Engineer: This site on the DUF6484 domain-containing protein mixes small hydrophobic side chains with the opposite charges of D48 and R62, beside a polar loop. How does an antibody cover the greasy parts while satisfying the polar ones?

The target sequence is: MKVGDAAEAAVGGGTEETAAGDPPCTLQEVRRSRAAPGPDRSGITVGDLVALKDGGQTPLVRFPGQQGTAAVPARTTVDLHGAHIGRPVVLMFEGGDAARPLVMGVIREGDGWPLERPPGQVEVEADGERLVVSAREQLVLRCGKASITLTRAGKVIIRGEYLLSRSAGVNRIKGGSVQIN

The starting Fv, numbered sequentially along each chain, is: VH: EVQLVESGPALVKPTQTLTLTCSFSGFSLSNMFLGVSWIRQPPGKALEWLALIENGGYNTYITYSSSLKTRLTISKDTSKSQVVLTMTNMDPVDTATYYCARNKLGVDLKGSVIDLWGRGTLVTVSS VL: QPVLTQPPSASGTPGQRVTISCSGSSSNIGRNDVSWYQQVPGTAPKLLIYGNNKRPSGVPDRFSGSKSATSASLAISGLQSEDEADYYCAAEDLRFNDAKVFGGGTKLTVL

In silico complex, binder last:
Amino acid sequence: MKVGDAAEAAVGGGTEETAAGDPPCTLQEVRRSRAAPGPDRSGITVGDLVALKDGGQTPLVRFPGQQGTAAVPARTTVDLHGAHIGRPVVLMFEGGDAARPLVMGVIREGDGWPLERPPGQVEVEADGERLVVSAREQLVLRCGKASITLTRAGKVIIRGEYLLSRSAGVNRIKGGSVQIN
Amino acid sequence: EVQLVESGPALVKPTQTLTLTCSFSGFSLSNMFLGVSWIRQPPGKALEWLALIENGGYNTYITYSSSLKTRLTISKDTSKSQVVLTMTNMDPVDTATYYCARNKLGVDLKGSVIDLWGRGTLVTVSS
Amino acid sequence: QPVLTQPPSASGTPGQRVTISCSGSSSNIGRNDVSWYQQVPGTAPKLLIYGNNKRPSGVPDRFSGSKSATSASLAISGLQSEDEADYYCAAEDLRFNDAKVFGGGTKLTVL
Repeated sequence: MKVGDAAEAAVGGGTEETAAGDPPCTLQEVRRSRAAPGPDRSGITVGDLVALKDGGQTPLVRFPGQQGTAAVPARTTVDLHGAHIGRPVVLMFEGGDAARPLVMGVIREGDGWPLERPPGQVEVEADGERLVVSAREQLVLRCGKASITLTRAGKVIIRGEYLLSRSAGVNRIKGGSVQIN
Repeated sequence: EVQLVESGPALVKPTQTLTLTCSFSGFSLSNMFLGVSWIRQPPGKALEWLALIENGGYNTYITYSSSLKTRLTISKDTSKSQVVLTMTNMDPVDTATYYCARNKLGVDLKGSVIDLWGRGTLVTVSS
Repeated sequence: QPVLTQPPSASGTPGQRVTISCSGSSSNIGRNDVSWYQQVPGTAPKLLIYGNNKRPSGVPDRFSGSKSATSASLAISGLQSEDEADYYCAAEDLRFNDAKVFGGGTKLTVL
């Protein structure tokens, strides 16, 4: 029985190859002097964030088709933190130059980045002197049959099957007229 | 106790395909700073580097020896802590001790470093 | 022939300093870090020097490495009988898509 007589599949790791020993022709020399080496870098590439240096200012990335095995320093358009290390990053290359990667973003994994709670729940927390909520035409706070509505025209409408207004001090109601019944 | 152990056939006939497995423990390829390489050494001769595989997270990074790249395939199974090397069209000149080894990515270094070697497995290619 | 050139042999007496050279080019040693490996006959190699001149834990400080231009050097001071081994330099080489290349090895004999 032959062990290892499996189908010969892929050729490993090779990209473009130049014939042995030949100095670049005139066209090749022009390409080297004006263009980044290797594959077309005008699109996006998904790489790996390996590390952050200089207090987080310099990301180090790896990506398919890079020259060498070492991490490549990059610039970034987004804030990067230690929690992003090991995550996939979207890369572009300045002037198509593989030595000049630019981190455009971190690919999210469905963690609660914009919201920390499941859908169907909204929490608002203000840790200052004031919370202002505004809408152009109407603002409605609703829970079942109970609601408080503010309108652009200046109406404040409170609806519910039971309303209680209670204060330890003065409970003041003022208007041009007050109707009770 | 980090270790790597090579396994595979001790004897292969010319033209056959060699499959070697590196089983390792004490580290995981989920660590993006680590990889596994294969190196061979014909009896009484110098070391020859063959291939390297690294798990960068999203991407897998593979490097092959330029002279042998058409004959080599390297793959990993991170869940089994294994790396497999396949080499096609074996010839008596490929008789060697084959080592798997751990590579470490040096953020501050220019190039990876082989920091731990398996004990090697002798593969003889003859009729 | 190997991409990195080492003398095939070297020798010294106990207590002496011995130097092993490794000659490369701008595509390998001139651009990338050098590592050195010690192989006692009948055993697997072990890392001796990395990053041109750094020692891993457990390697005595009598082993030192250096690099100048496209050449590297391993020095062993206070030579001891257990230093008798084969020594290999290695570096990644740009011409081979930064694949690692080894020197041909130097057999060190302690007289």

Analyst: All structures here are computer models, and every outcome is predicted from them rather than measured.

Engineer: Round one is heavy G57K + heavy Y61W. G57 grazes target D48, while Y61 hydrogen-bonds to D48 and the R62 and F63 backbone, and rests against R62, F63 and P64.

Analyst: It ranks far worse, with no reliable pose. Tryptophan lacks tyrosine's hydroxyl and lysine adds bulk, so either could be responsible.

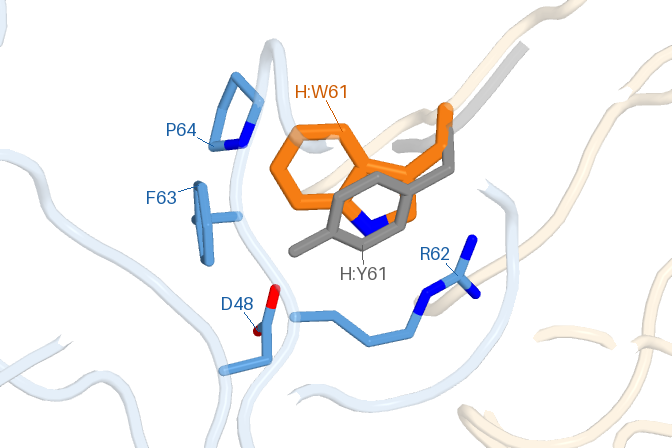
Heavy Y61W overlaid on the earlier pose near target D48, R62, F63 and P64, with the old side chain gray, the new orange and the target blue. Here and below, any dashes link polar atoms that lie close in one sampled model; the text goes by what most predictions agree on, which may be fewer bonds.

Engineer: What about heavy Y61R + heavy V107E? Y61 has those same contacts, and V107 lies against target A51.

Analyst: Predicted binding is greatly reduced, and the placement is uncertain. Arginine near target R62 and glutamate against a methyl group both seem poor matches.

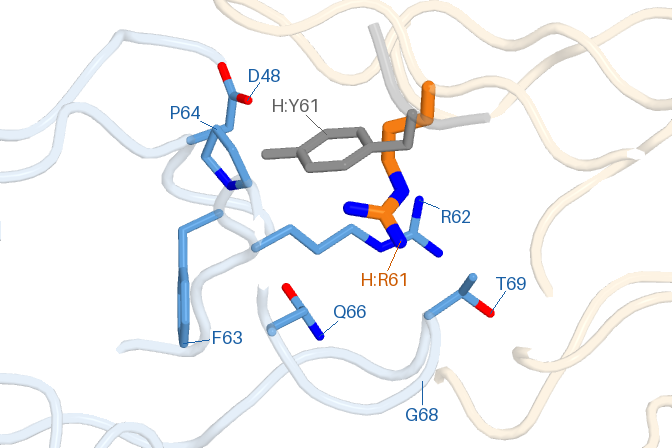
Heavy Y61R near target D48, R62, F63 and P64.

Engineer: Next is heavy G56L + light L94V. G56 brushes target D48, and L94 leans on Q67.

Analyst: This ranks far worse and yields no trustworthy complex. Leucine may crowd heavy CDR-H2, or the shorter valine may miss Q67.

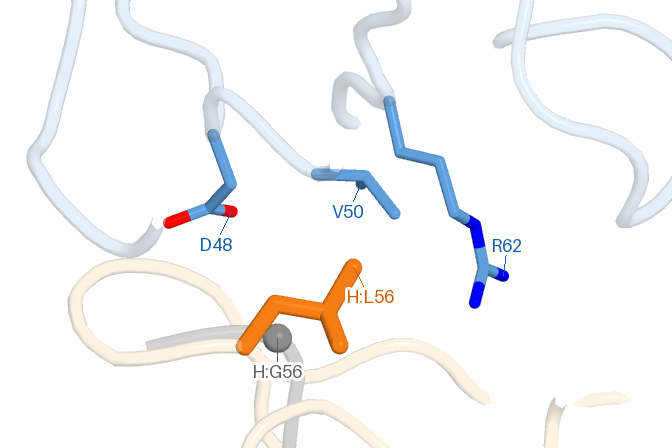
Heavy G56L near target D48, V50 and R62.

Engineer: And heavy Y58L + heavy Y61I? Y58 covers target V46 and P88 and bonds to D48 through its backbone, while Y61 spans D48 and R62 through P64.

Analyst: The pair is predicted to weaken binding sharply. No dependable pose emerges, but greasy side chains may not replace the broad rings and Y61's hydroxyl.

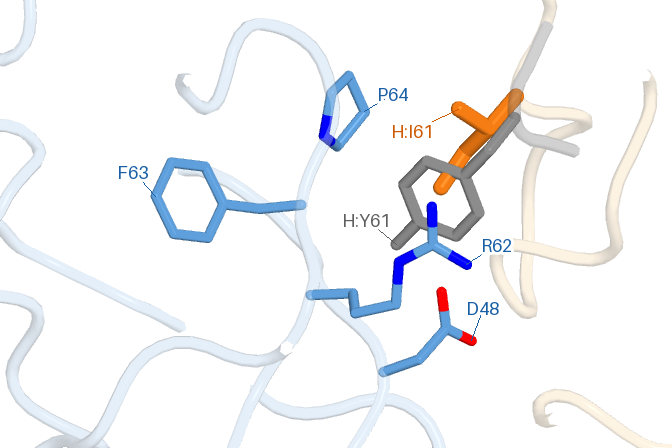
Heavy Y61I overlaid on the earlier pose near target D48, R62, F63 and P64.

Engineer: How does heavy G57Q + light L94R fare? The old residues touch target D48, lightly, and Q67, respectively.

Analyst: It ranks worse. Without a credible pose, contacts can't explain why, although glycine may allow a loop shape that glutamine resists.

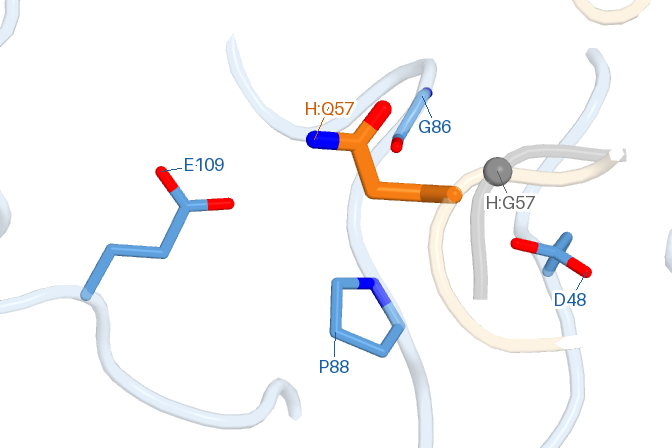
Heavy G57Q near target D48, G86 and P88.

Engineer: Consider heavy N59F + heavy Y61M. N59 hydrogen-bonds to target D48 and the V46 backbone and touches P64, sharing D48 and P64 with Y61.

Analyst: Predicted binding is heavily reduced, and the model finds no convincing placement. Both polar groups disappear, probably leaving D48 short of partners. The starting design remains the baseline.

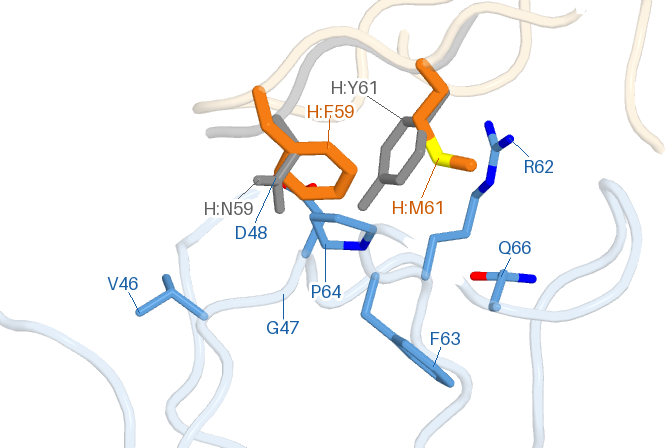
Heavy N59F + heavy Y61M overlaid on the earlier pose near target V46, D48, R62 and P64.

Engineer: Then heavy E54S + heavy D108E, where the old residues form salt bridges with target R62 and K53, respectively?

Analyst: That ranks better and becomes the baseline. S54 hydrogen-bonds to R62, and E108 has no lasting contact. The pose shifts, settling heavy Y61 against D48 while light R31 loses its bond to Q67. Exposed salt bridges may contribute little here, though neither change can be credited alone.

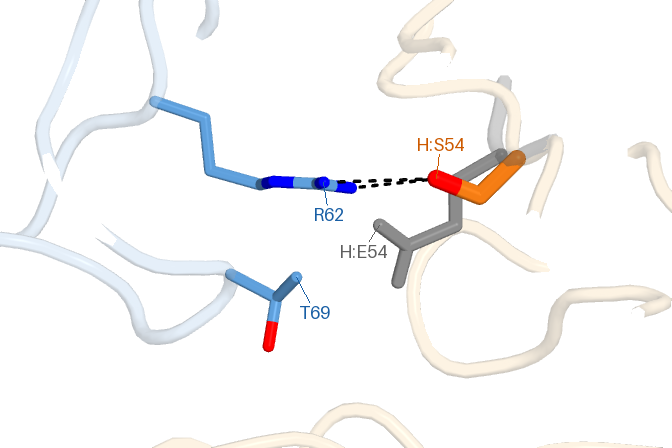
Heavy E54S near target R62 and T69.

Engineer: What of heavy Y61M + light L94S? Y61 sits against target D48 and R62 through P64, with its hydrogen bonds, and L94 meets Q67.

Analyst: Predicted binding is reduced. In a shifted pose, M61 touches R62, F63 and Q66 without hydrogen bonding, and S94 loses its hold. Heavy M32 gains a backbone bond to R62, apparently too little compensation.

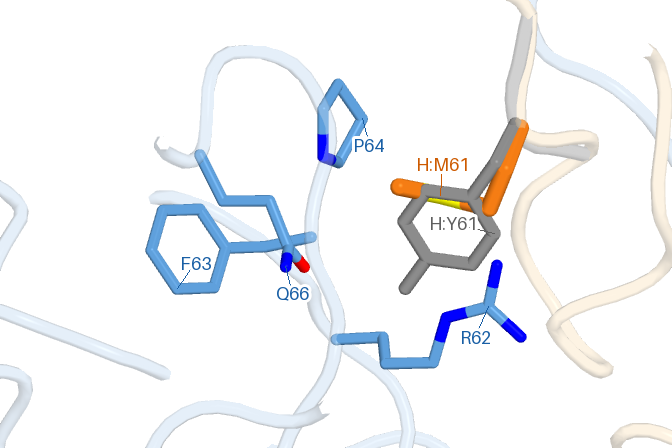
Heavy Y61M near target R62, F63, P64 and Q66, with the old binder overlaid on the new pose.

Engineer: Now heavy K110V + heavy V113I, in CDR-H3. Neither old residue consistently touches the target.

Analyst: Predicted binding is greatly improved, making this the baseline. V110 only skims target A70, and I113 makes no stable contact. As the pose adjusts, light E92 gains contact with G68 and a bond to T69's backbone, light L94 bonds to Q67 through its backbone, and light D98 releases G68. The benefit looks indirect, perhaps from reshaping CDR-H3 so the light chain seats better.

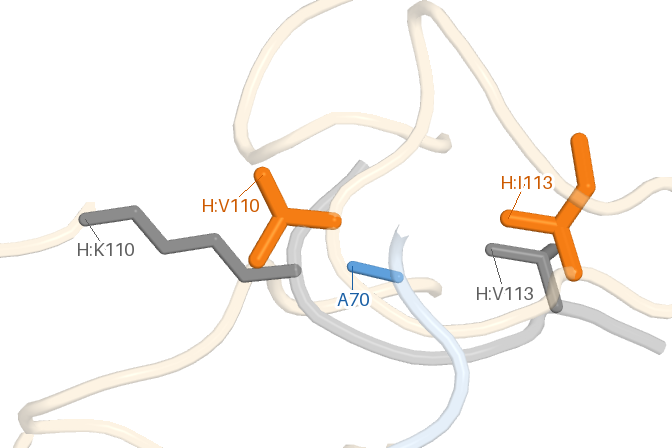
Heavy K110V + heavy V113I near target A70.

Engineer: How about heavy M32R + heavy V107I? M32 contacts target V50 and G86, and V107 now contacts A51 and L60.

Analyst: Predicted binding is essentially unchanged, so the baseline stays. The pose moves, with R32 keeping only G86 and I107 adding V50. One may make up for what the other loses.

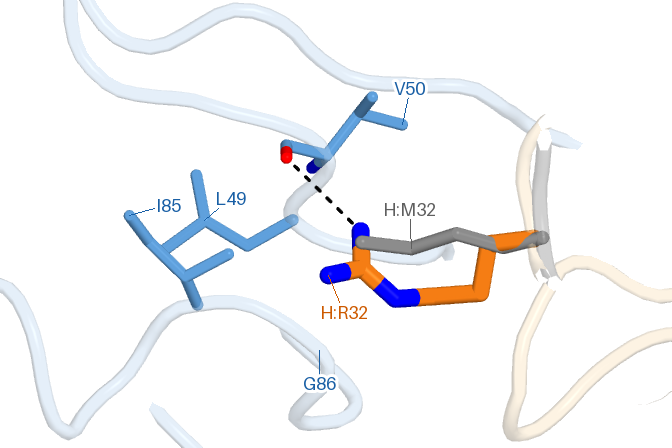
Heavy M32R near target V50, I85 and G86, with the old binder overlaid on the new pose.

Engineer: Take heavy L105I + heavy I113V. L105 just reaches target R62, and I113 has no regular partner.

Analyst: It ranks about level, and neither is kept. After a shift, I105 rests on R62 and V113 still lacks a partner. Undoing V113I at no evident cost hints that K110V matters more, though L105I could mask a loss.

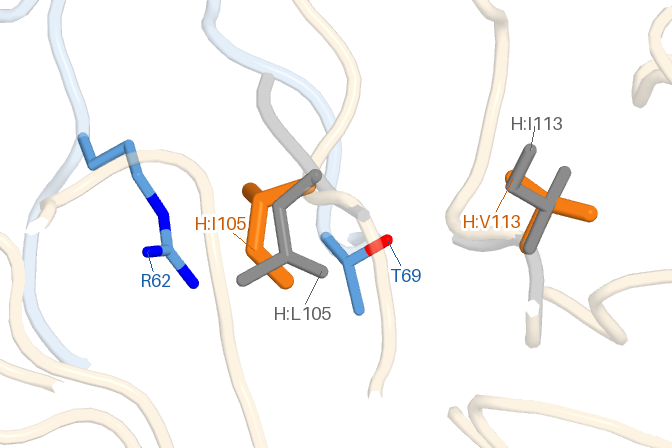
Heavy L105I + heavy I113V near target R62 and T69, with the old binder overlaid on the new pose.

Engineer: And heavy G56H + light E92G? G56 grazes target D48, while E92 lies along G68 and T69 and hydrogen-bonds to T69.

Analyst: These are predicted to weaken binding severely. H56 bonds to D48 and touches G86, and light N97 reaches Q67, but G92 holds nothing. The pose shifts, breaking the backbone bonds from heavy Y58 and N59 to D48, and heavy Y61's bond to F63. The new contacts probably can't repay losses on both chains.

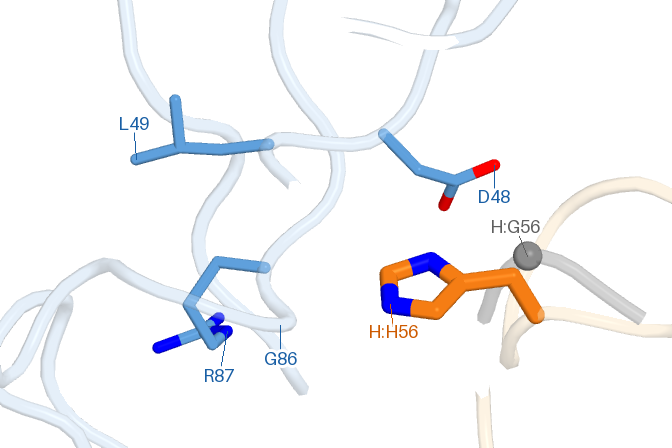
Heavy G56H near target D48 and G86, with the old binder overlaid on the new pose.

Engineer: What happens with heavy M32R + light K54N? M32 meets target V50 and G86, and K54 has no persistent contact.

Analyst: The ranking hardly moves, and the baseline stands. The pose shifts, R32 retains G86, and N54 stays unengaged. M32's contact with V50 therefore seems dispensable.

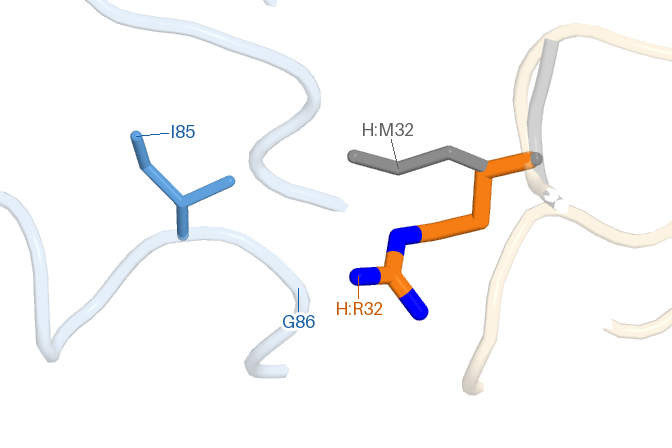
Heavy M32R near target I85 and G86, with the old binder overlaid on the new pose.

Engineer: And heavy M32R + light R31S? M32 has the same partners, and R31 no longer touches the target steadily.

Analyst: This ranks far worse. The antibody adopts a different pose, where R32 touches G86 and bonds to its backbone, and S31 has no firm contact. Since M32R is tolerated in other pairs, suspicion falls on R31S or the combination, but the contacts don't explain it.

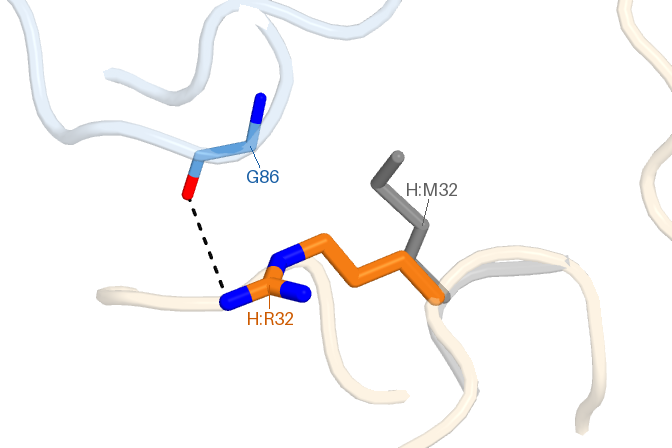
Heavy M32R near target G86, with the old binder overlaid on the new pose.

Engineer: Then heavy G57F + heavy G111R? G57 brushes target D48 and G86, and G111 brushes T69 and A70.

Analyst: Predicted binding is much reduced. F57 touches G86 and bonds to D48 through its backbone, and R111 meets A70, but the pose shifts and heavy Y61 loses its bond to F63. Bulk at either glycine may displace the loops.

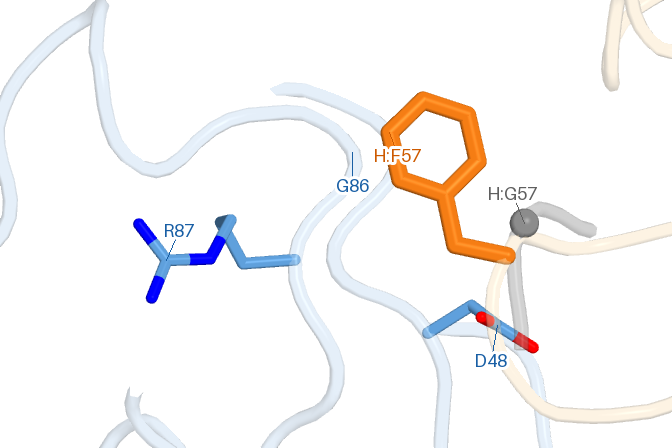
Heavy G57F near target D48, G86 and R87.

Engineer: Which design leads overall?

Analyst: The one carrying heavy E54S + D108E + K110V + V113I. It ranks far better than the start, with a moderately confident predicted interface.

Its sequence is: VH: EVQLVESGPALVKPTQTLTLTCSFSGFSLSNMFLGVSWIRQPPGKALEWLALISNGGYNTYITYSSSLKTRLTISKDTSKSQVVLTMTNMDPVDTATYYCARNKLGVELVGSIIDLWGRGTLVTVSS VL: QPVLTQPPSASGTPGQRVTISCSGSSSNIGRNDVSWYQQVPGTAPKLLIYGNNKRPSGVPDRFSGSKSATSASLAISGLQSEDEADYYCAAEDLRFNDAKVFGGGTKLTVL

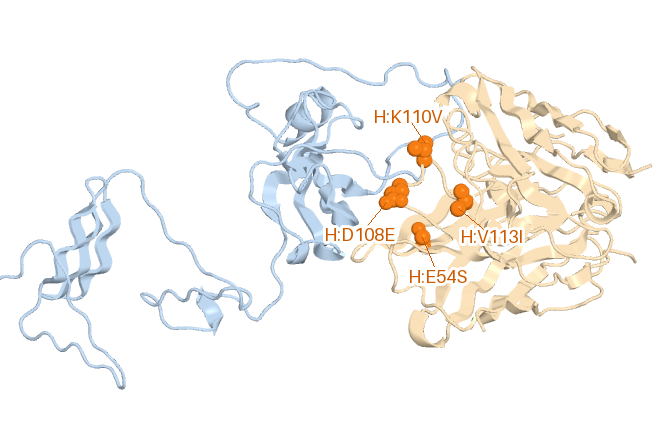
The whole final complex, with the target pale blue, the binder pale orange and side chains differing from the start as orange spheres.

Engineer: So what does this target want?

Analyst: The predictions favor heavy Y58, N59 and Y61 surrounding target D48 with hydrogen bonds, their rings covering V46, P88 and R62 through P64. Small, polar heavy S54 suffices for R62. Hydrophobic heavy F33 and V107 suit V50, A51 and L60, while heavy position 32 tolerates methionine or arginine. The target's Q67 to T69 loop takes hydrogen bonds from light E92, L94 and N97 and the backbone of heavy S112, with valine favored nearby at heavy 110.

Because changes come in pairs, individual blame is tentative. Still, the predictions argue against replacing heavy Y61, enlarging heavy G56, G57 or G111, or shortening light R31, E92 or L94.